# A nanobody against a prolyl 4-hydroxylase domain protein

The target is a prolyl 4-hydroxylase alpha subunit domain-containing protein from the PX clade, and its sequence here may cover only one domain.

Target sequence: MCSSAIRVDVIHNNHNKRLATSIDGLLSPRECAAWIRYGEGQGFERSFHRQTSEMAHRDNGRITLHSADVAAAVFARVGKFVPANMGGRRPLACNSNIRIYRYAVGQRFGKHIDESVDDENGLTSQWTVLIYLNGGGEGGGGAAAGGASGSKKKGRSDGGGAFAGAGEEGAPLRGGETVFYKGNYGDKVAASFSPRQGACLVHGHGQQCLLHEGAAVTSGVKYLLRTDVMYG

Starting nanobody: EVQLVESGGGLVQPGGSLRLSCAASGRTSIIGFMGWFRQAPGQEREFVALISLSSGKTDYSDSAKGRFTISRDNAKNTVYLQMNSLKPEDTGVYFCAAYHKKIHDEEYWGQGTQVTVSS

Predicted complex (target, then binder):
Amino acid sequence: MCSSAIRVDVIHNNHNKRLATSIDGLLSPRECAAWIRYGEGQGFERSFHRQTSEMAHRDNGRITLHSADVAAAVFARVGKFVPANMGGRRPLACNSNIRIYRYAVGQRFGKHIDESVDDENGLTSQWTVLIYLNGGGEGGGGAAAGGASGSKKKGRSDGGGAFAGAGEEGAPLRGGETVFYKGNYGDKVAASFSPRQGACLVHGHGQQCLLHEGAAVTSGVKYLLRTDVMYG
Amino acid sequence: EVQLVESGGGLVQPGGSLRLSCAASGRTSIIGFMGWFRQAPGQEREFVALISLSSGKTDYSDSAKGRFTISRDNAKNTVYLQMNSLKPEDTGVYFCAAYHKKIHDEEYWGQGTQVTVSS
Repeated sequence: MCSSAIRVDVIHNNHNKRLATSIDGLLSPRECAAWIRYGEGQGFERSFHRQTSEMAHRDNGRITLHSADVAAAVFARVGKFVPANMGGRRPLACNSNIRIYRYAVGQRFGKHIDESVDDENGLTSQWTVLIYLNGGGEGGGGAAAGGASGSKKKGRSDGGGAFAGAGEEGAPLRGGETVFYKGNYGDKVAASFSPRQGACLVHGHGQQCLLHEGAAVTSGVKYLLRTDVMYG
Repeated sequence: EVQLVESGGGLVQPGGSLRLSCAASGRTSIIGFMGWFRQAPGQEREFVALISLSSGKTDYSDSAKGRFTISRDNAKNTVYLQMNSLKPEDTGVYFCAAYHKKIHDEEYWGQGTQVTVSS
């Protein structure tokens, strides 16, 4: 039986019905924590680009992992949530070029459109797959912050003491929403998706992609795993 | 894959000029943008200039505006950075960057060329 899914209906126009979908529980909390530990163990490389007239602002830590096995595992879980047919082509795989992102306080990815691209095998990317590895709770945080604090919360004490005492990166994740925009100037919010551990956001490429951004992180650290659904 | 090779760095007096070059090779057809970043010792890499290979439109950092000019020679897959009125604050390693024309988070870097501005 599939995990529960929550849909985000971002845009409906006369020719395109759905531009984004969210799915809760695509990865388990244990899987998410393992990905965070893997990323911190490898070390994230800062990827920074200021906004220009042609390129969006981008500031994050990045790891590129080339893995057909990971792509296949993600595709097995996400493939049923994308259209079975787009212009006569079918979803066949996820992109094996897996990106893991880390956003510290103040880091963000400015407004942009995700474009469809062809790979060397003749497949074309049609959907971004974003998996939030953390977020959605007051004690939730990255592996770097998570140490022993979780064990002290067994009794579900009052809300005032639930927060771990770690430094700024150990604080609960705040900010970092994926925000979609509408209107001729791209200045009106169409939808906003807050990070939740294990949740997946799937949104279209090209004509099926709204202008969107990863809003600045204001507390804690945000971790993402990204791939694409490839059609052929 | 894309390879980038910088040249033209060196030692120059304040007020002087240098012209950096960055030649791209390999799968150059996927490159949409090229530019320059610099890094002083103990500092983070900072943006200097960017040019679109298709349109020729340019963008500059505040510190580069009015002193530096980025240009392109598409036939040679090369971009240039003309640096005038150099200041000691311009000292650092200058890296060429190339960006995929459609994939926002795919970029390539050169090894860097040293620029030193000192009296």

The site has a basic patch on the target's strands, formed by Arg58, Arg62 and Arg99 with Tyr101 alongside. The binder meets it with Asp105 and Glu107 of its third binding loop, CDR3. A target loop running from Thr52 through Ser53 and Glu54 to Met55 faces mainly CDR1 and CDR2. Residues are numbered sequentially along each chain, not by an antibody scheme.

All structures and outcomes here are computed, and none is measured. Each round alters the working design, meaning the best so far, and its changes carry forward only where stated.

Round 1. The change is Phe33→Ile in CDR1, where the phenylalanine rests against target Glu54 and Met55. The variant is predicted to bind the target more strongly than the starting design, and it becomes the working design. Ile33 touches the same two residues, while binder Asp105 gains a backbone hydrogen bond to target Arg99 and binder Ser55 loses its bond to Glu54. The smaller, branched side chain may let the binder settle differently against the loop.

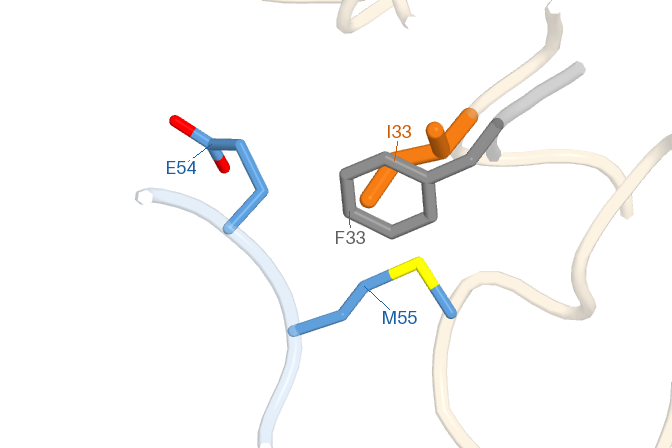
Phe33→Ile beside target Glu54 and Met55, with the old side chain gray, the new one orange and target residues blue. Here and below, any dashes link polar atoms that lie close in one sampled model; the text goes by what most predictions agree on, which may be fewer bonds.

Round 2. Tyr99→Ile, His104→Phe and Asp105→Gln alter CDR3. Tyr99 lies against target His49 and Met55, and His104 touches target His112 and hydrogen-bonds to Arg58 and Ile113. Asp105 forms salt bridges with all three arginines of the basic patch and a hydrogen bond to Tyr101. By the model's reckoning, this variant is a far weaker binder than the working design. It cannot be placed reliably on the target. Losing the aspartate's charge is a plausible cause, though the three changes cannot be separated.

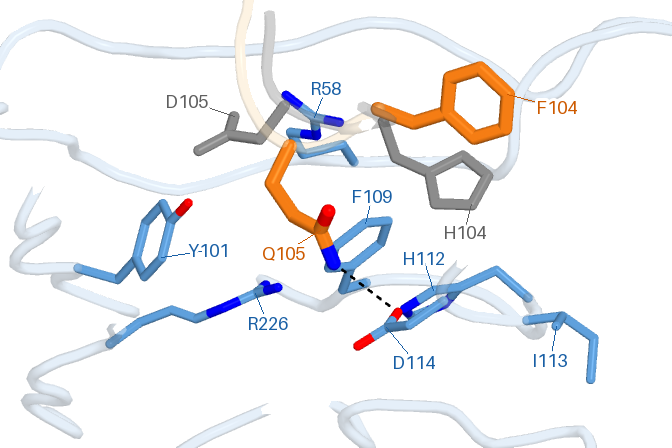
Asp105→Gln and His104→Phe, with target residues including Arg58, Tyr101, His112 and Ile113.

Round 3. The changes are Tyr99→Phe, His104→Gly and Glu107→Asp. Tyr99 and His104 have the contacts just described, and Glu107 pairs with target Arg58 and Arg62. In the prediction, this set falls far short of the working design, and no dependable bound structure emerges. Glycine removes the histidine ring and may loosen CDR3, but the other changes could contribute.

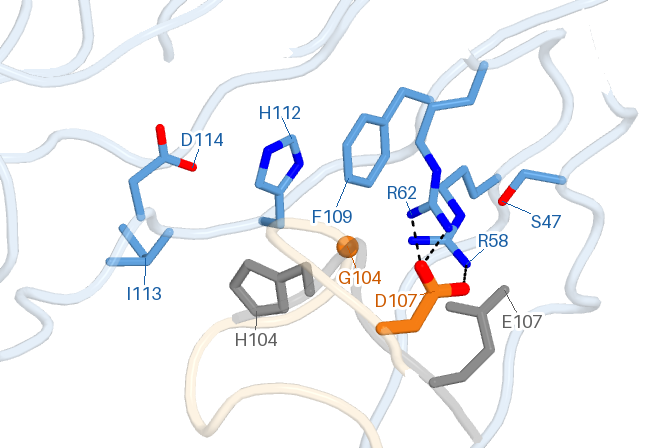
His104→Gly and Glu107→Asp, with target residues including Arg58, Arg62, His112 and Ile113.

Round 4. Ile103→Arg replaces a CDR3 side chain that sits against target Val117. The change does essentially nothing to predicted binding, so Ile103 stays. The arginine still touches Val117 and forms a salt bridge with target Asp228, but it also approaches the positive Arg226. Binder His104 trades target His112 and Ile113 for Met55, and binder Lys102 leaves Val117. The gains and losses may cancel.

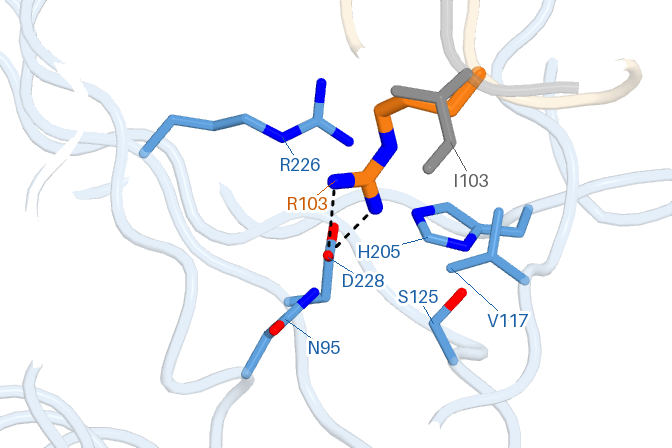
Ile103→Arg, with target residues including Val117, Arg226 and Asp228.

Round 5. Leu50→Arg in CDR2 accompanies Tyr99→Leu and Glu106→Asp. Leu50 touches target Thr52, Tyr99 touches target His49 and Met55, and Glu106 forms a salt bridge with target Arg99. Computed binding after these changes is far weaker, with no trustworthy placement. A long, charged side chain may fit poorly at 50, a lost ring may matter at 99, or a shorter acid may fall short at 106.

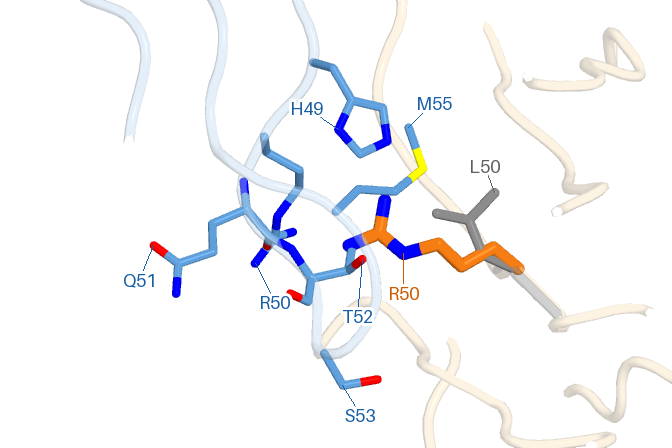
Leu50→Arg, with the variant laid onto the earlier design's pose, near target His49 through Ser53 and Met55.

Round 6. Glu107→Asp, on its own, shortens the acid that pairs with target Arg58 and Arg62. The variant is predicted to bind about as strongly as the working design, which keeps Glu107. Aspartate makes both salt bridges, suggesting that either length can deliver the charge. This change alone is therefore unlikely to explain round 3.

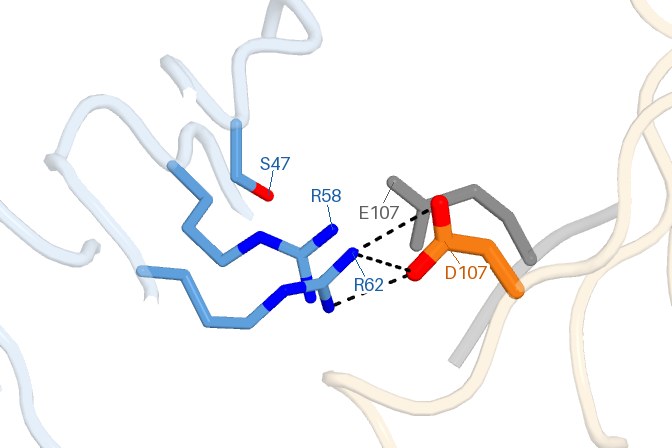
Glu107→Asp beside target Ser47, Arg58 and Arg62.

Round 7. Ser52→Gly removes a CDR2 side chain that only grazes target Glu54. The model makes this variant a stronger binder than the working design, and Gly52 is carried forward. Glycine itself has little contact with Glu54, but binder Ser55 regains its hydrogen bond to that residue. Extra room or backbone freedom at 52 may help this neighbor line up.

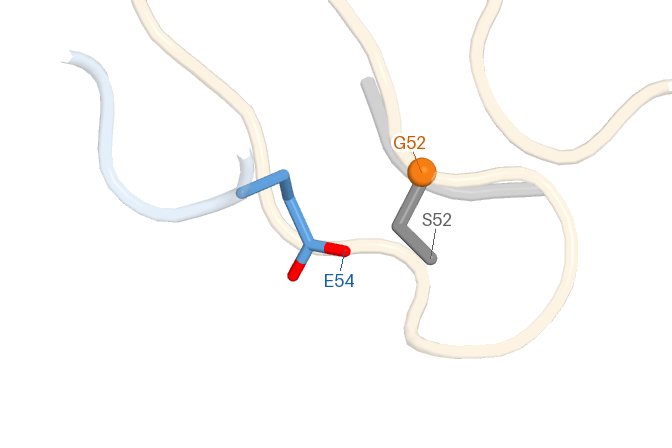
Ser52→Gly beside target Glu54.

Round 8. Ile33→Tyr, Gly52→Leu and Glu107→Leu span all three binding loops. Ile33 rests on target Glu54 and Met55, Gly52 just reaches Glu54, and Glu107 pairs with target Arg58 and Arg62. The set is predicted to underperform the working design by a wide margin, and its position on the target is uncertain. Added bulk may crowd the target loop, and leucine offers the arginines no opposite charge.

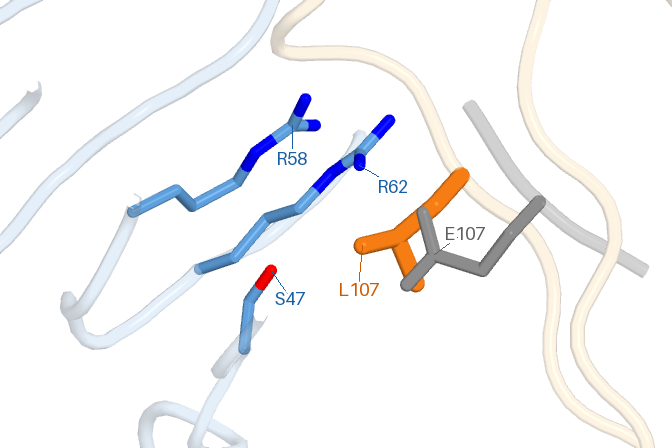
Glu107→Leu beside target Ser47, Arg58 and Arg62.

Round 9. The changes are Leu50→Ile, Gly52→Ala and Tyr99→Phe. Leu50 now brushes target Thr52 and Met55, Gly52 skims target Glu54, and Tyr99 lies on Met55. Together they reduce predicted binding. Each new side chain finds a target partner: Ile50 meets Thr52, Ala52 meets Glu54, and Phe99 meets His49 and Met55. However, binder Ser55 and Lys57 lose their contacts with Glu54, and binder Asp59 loses its hydrogen bond to the target Ser53 backbone. The added packing may displace CDR2 from these polar partners.

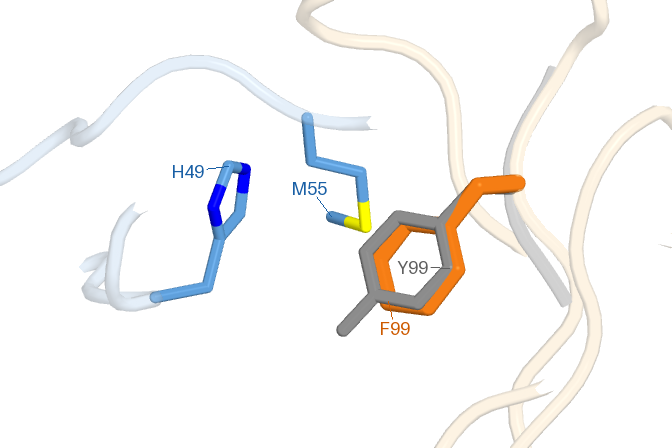
Tyr99→Phe beside target His49 and Met55.

Round 10. Glu107→Asp returns, now with Gly52 present and the glutamate still bridging target Arg58 and Arg62. Modelled binding after the change is about the same, and Glu107 remains. This time aspartate pairs only with Arg62, which suggests that the second salt bridge is dispensable.

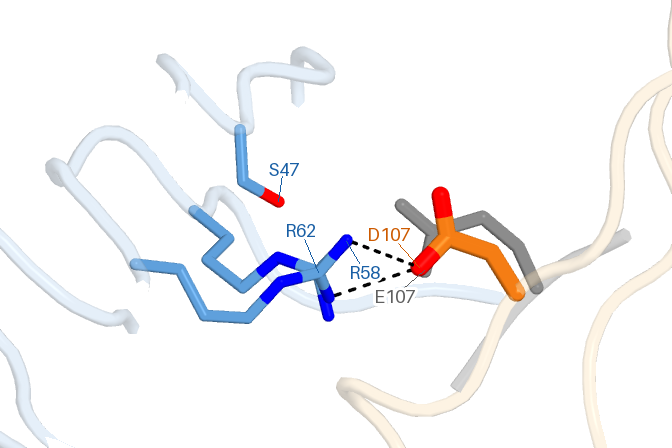
Glu107→Asp with target Ser47, Arg58 and Arg62.

Round 11. Glu106→Leu puts a hydrophobic side chain in place of an acid paired with target Arg99. The variant is expected to bind far less strongly than the working design, and there is no reliable complex to inspect. Because the change stands alone, the loss traces to position 106. The acid probably helps offset the patch's positive charge, though it could also support the shape of CDR3.

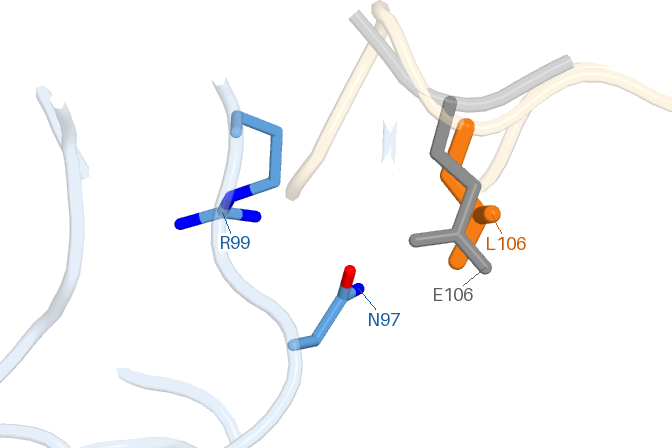
Glu106→Leu beside target Asn97 and Arg99.

Round 12. Ser55→Thr comes with Ile103→Arg and Glu107→Asp. Ser55 hydrogen-bonds to target Glu54, Ile103 touches target Val117, and Glu107 pairs with target Arg58 and Arg62. By the model's reckoning this is a stronger binder, and all three changes enter the working design. Thr55 keeps the hydrogen bond and also packs against Glu54, Arg103 pairs with target Asp228 close to Arg226, and Asp107 holds Arg62. Binder His104 trades target Phe109 for Met55, while binder Lys57 and Lys102 leave Glu54 and Val117, respectively. Threonine's extra methyl group is a tempting explanation, since the other two changes are neutral singly in earlier designs. It is never tested alone, however, so the gain belongs to the combination.

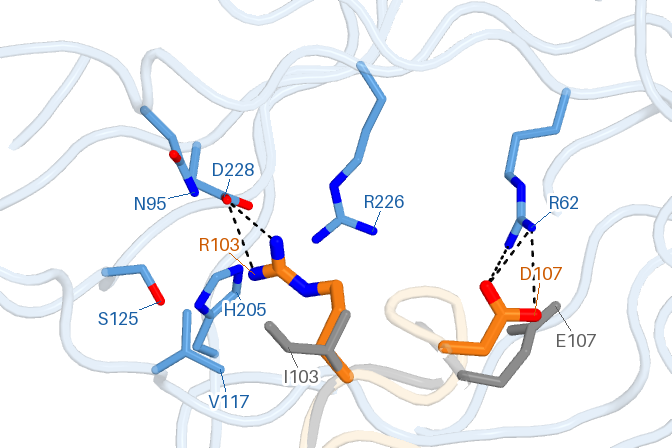
Ile103→Arg and Glu107→Asp, with target residues including Arg62, Val117, Arg226 and Asp228.

Round 13. The changes are Asp59→Gln, Lys102→Tyr and Arg103→His. Asp59 touches target Thr52 and hydrogen-bonds to both the backbone and side chain of Ser53. Lys102 lies against target Glu115, and Arg103 pairs with target Asp228. This set stands far below the working design in predicted binding, with no convincing placement. Disturbed bonds to Ser53 and less positive charge near the two target acids could both contribute.

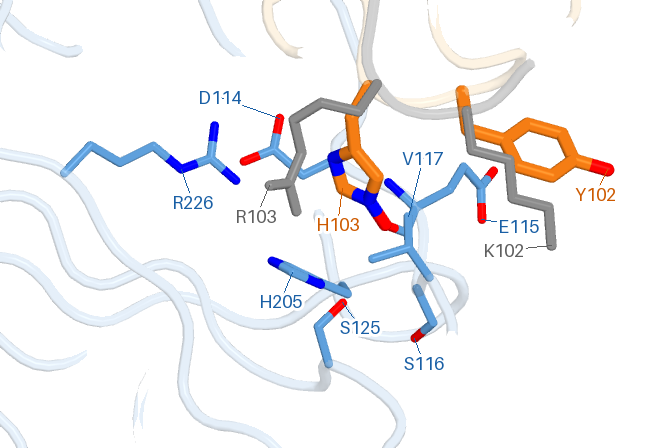
Arg103→His and Lys102→Tyr, with target residues including Glu115, Val117 and Arg226.

Round 14. Asp107→Asn swaps the acid paired with target Arg62 for a neutral amide of similar size. The effect is to reduce computed binding. Asparagine still reaches Arg62, but through a hydrogen bond in place of the salt bridge. Since glutamate and aspartate perform alike here, charge appears to matter more than length.

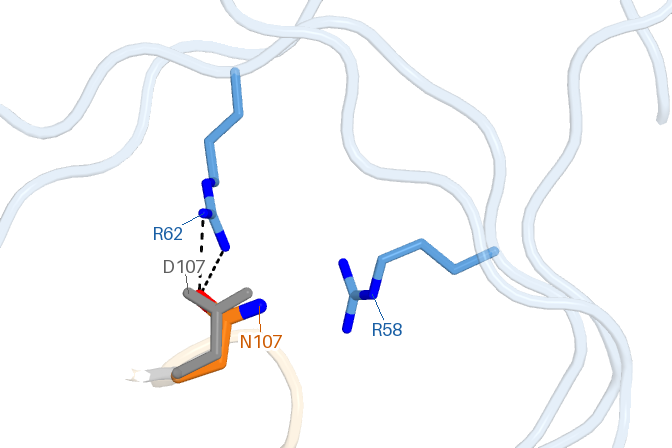
Asp107→Asn beside target Arg58 and Arg62.

Round 15. Arg27→Tyr in CDR1 joins Asp105→Tyr and Glu106→Ala. Arg27 has only glancing contact with target Glu120, as Glu106 now does with target Asn97 and Arg99. Asp105 rests on target Arg58, pairs with Arg99, hydrogen-bonds to Tyr101, and bonds through its backbone to Arg62 and Arg99. Predicted binding after these changes is far weaker, and the bound arrangement is unresolved. Removing two acids from the face that meets the basic patch is a likely cause.

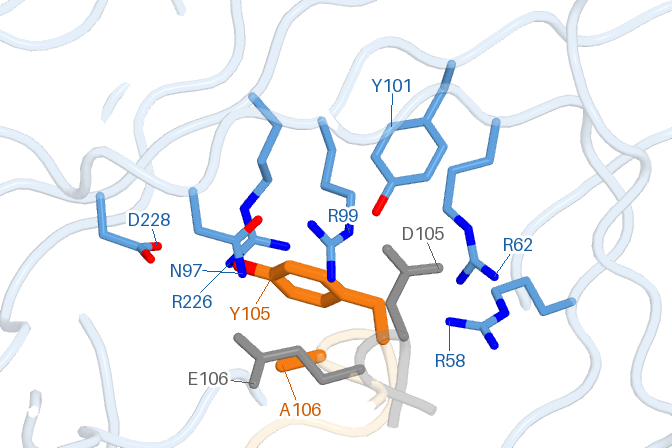
Asp105→Tyr and Glu106→Ala, with target residues including Arg58, Arg62, Asn97, Arg99 and Tyr101.

Round 16. Asp105→Tyr is made alone, replacing the same partner of target Arg58, Arg62, Arg99 and Tyr101. The variant is predicted to bind far less strongly than the working design. The tyrosine lies against target Arg58, Phe109 and Arg226, hydrogen-bonds to Arg226 and keeps the backbone bond to Arg62. Binder Leu50 also gains contact with target Thr52, and binder Asp107 pairs with Arg58. Yet the links from 105 to Arg99 and Tyr101 are gone, and the new contacts apparently cannot replace a well-placed carboxylate.

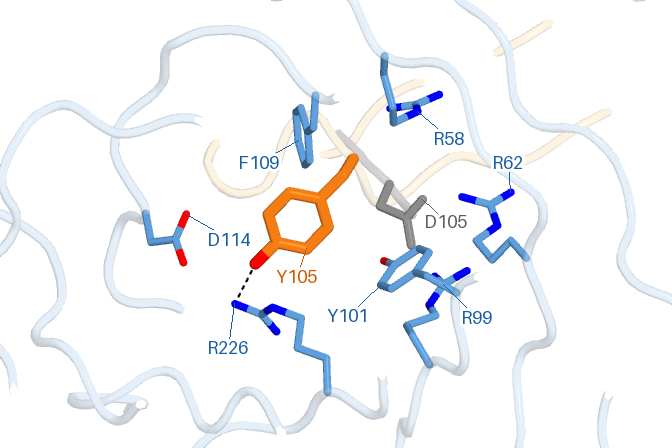
Asp105→Tyr, with target residues including Arg58, Arg99, Tyr101, Phe109 and Arg226.

Round 17. His104→Tyr enlarges a residue that touches target Met55 and bonds through its backbone to target Arg58. As modelled, the variant is a weaker binder than the working design. Tyrosine keeps both contacts and adds a hydrogen bond to the target Glu54 backbone, so the contacts do not explain the loss.

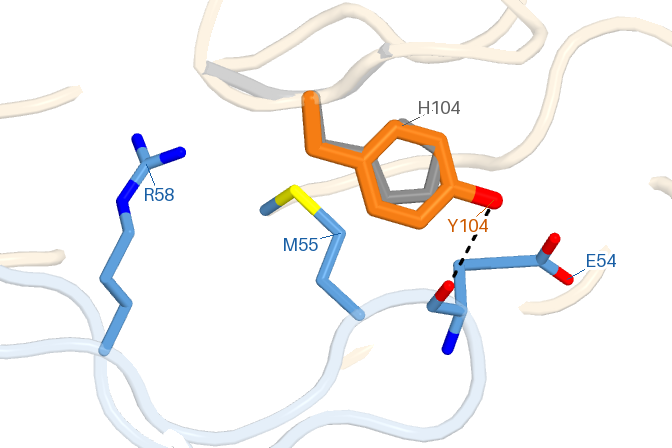
His104→Tyr beside target Glu54, Met55 and Arg58.

The best design overall is that of round 12, carrying Phe33→Ile, Ser52→Gly, Ser55→Thr, Ile103→Arg and Glu107→Asp. It is predicted to bind far better than the starting nanobody, with moderate confidence in its interface.

Final nanobody: EVQLVESGGGLVQPGGSLRLSCAASGRTSIIGIMGWFRQAPGQEREFVALIGLSTGKTDYSDSAKGRFTISRDNAKNTVYLQMNSLKPEDTGVYFCAAYHKKRHDEDYWGQGTQVTVSS

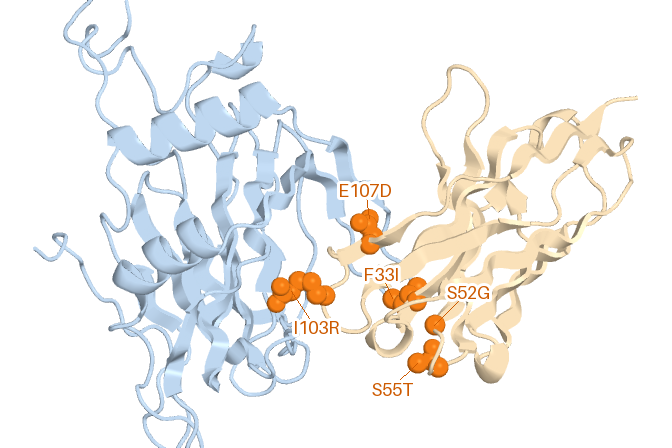
The whole final complex, with the target pale blue, the binder pale orange and side chains that differ from the start as orange spheres.

The predictions favor, above all, an acidic CDR3 facing target Arg58, Arg62 and Arg99. That means aspartate at binder position 105, where it also reaches target Tyr101, glutamate at 106, and either acid at 107. Histidine is preferred to tyrosine at 104. Position 103 accepts isoleucine against target Val117 or arginine reaching Asp228.

Along the target loop from Thr52 to Met55, the predictions favor compact side chains and intact hydrogen bonds: isoleucine at binder position 33, glycine at 52 and a small hydroxyl side chain at 55. The final design also keeps binder Asp59 on target Ser53, binder Tyr99 on Met55 and framework Glu44 paired with target Arg46, though none of these is tested alone.

The clearest thing to avoid is removing negative charge from binder positions 105 to 107. Added bulk near the target loop is also suspect, although that evidence comes mostly from combined changes. In these predictions, extra contacts are a poor trade when they cost the binder its hold on the basic patch.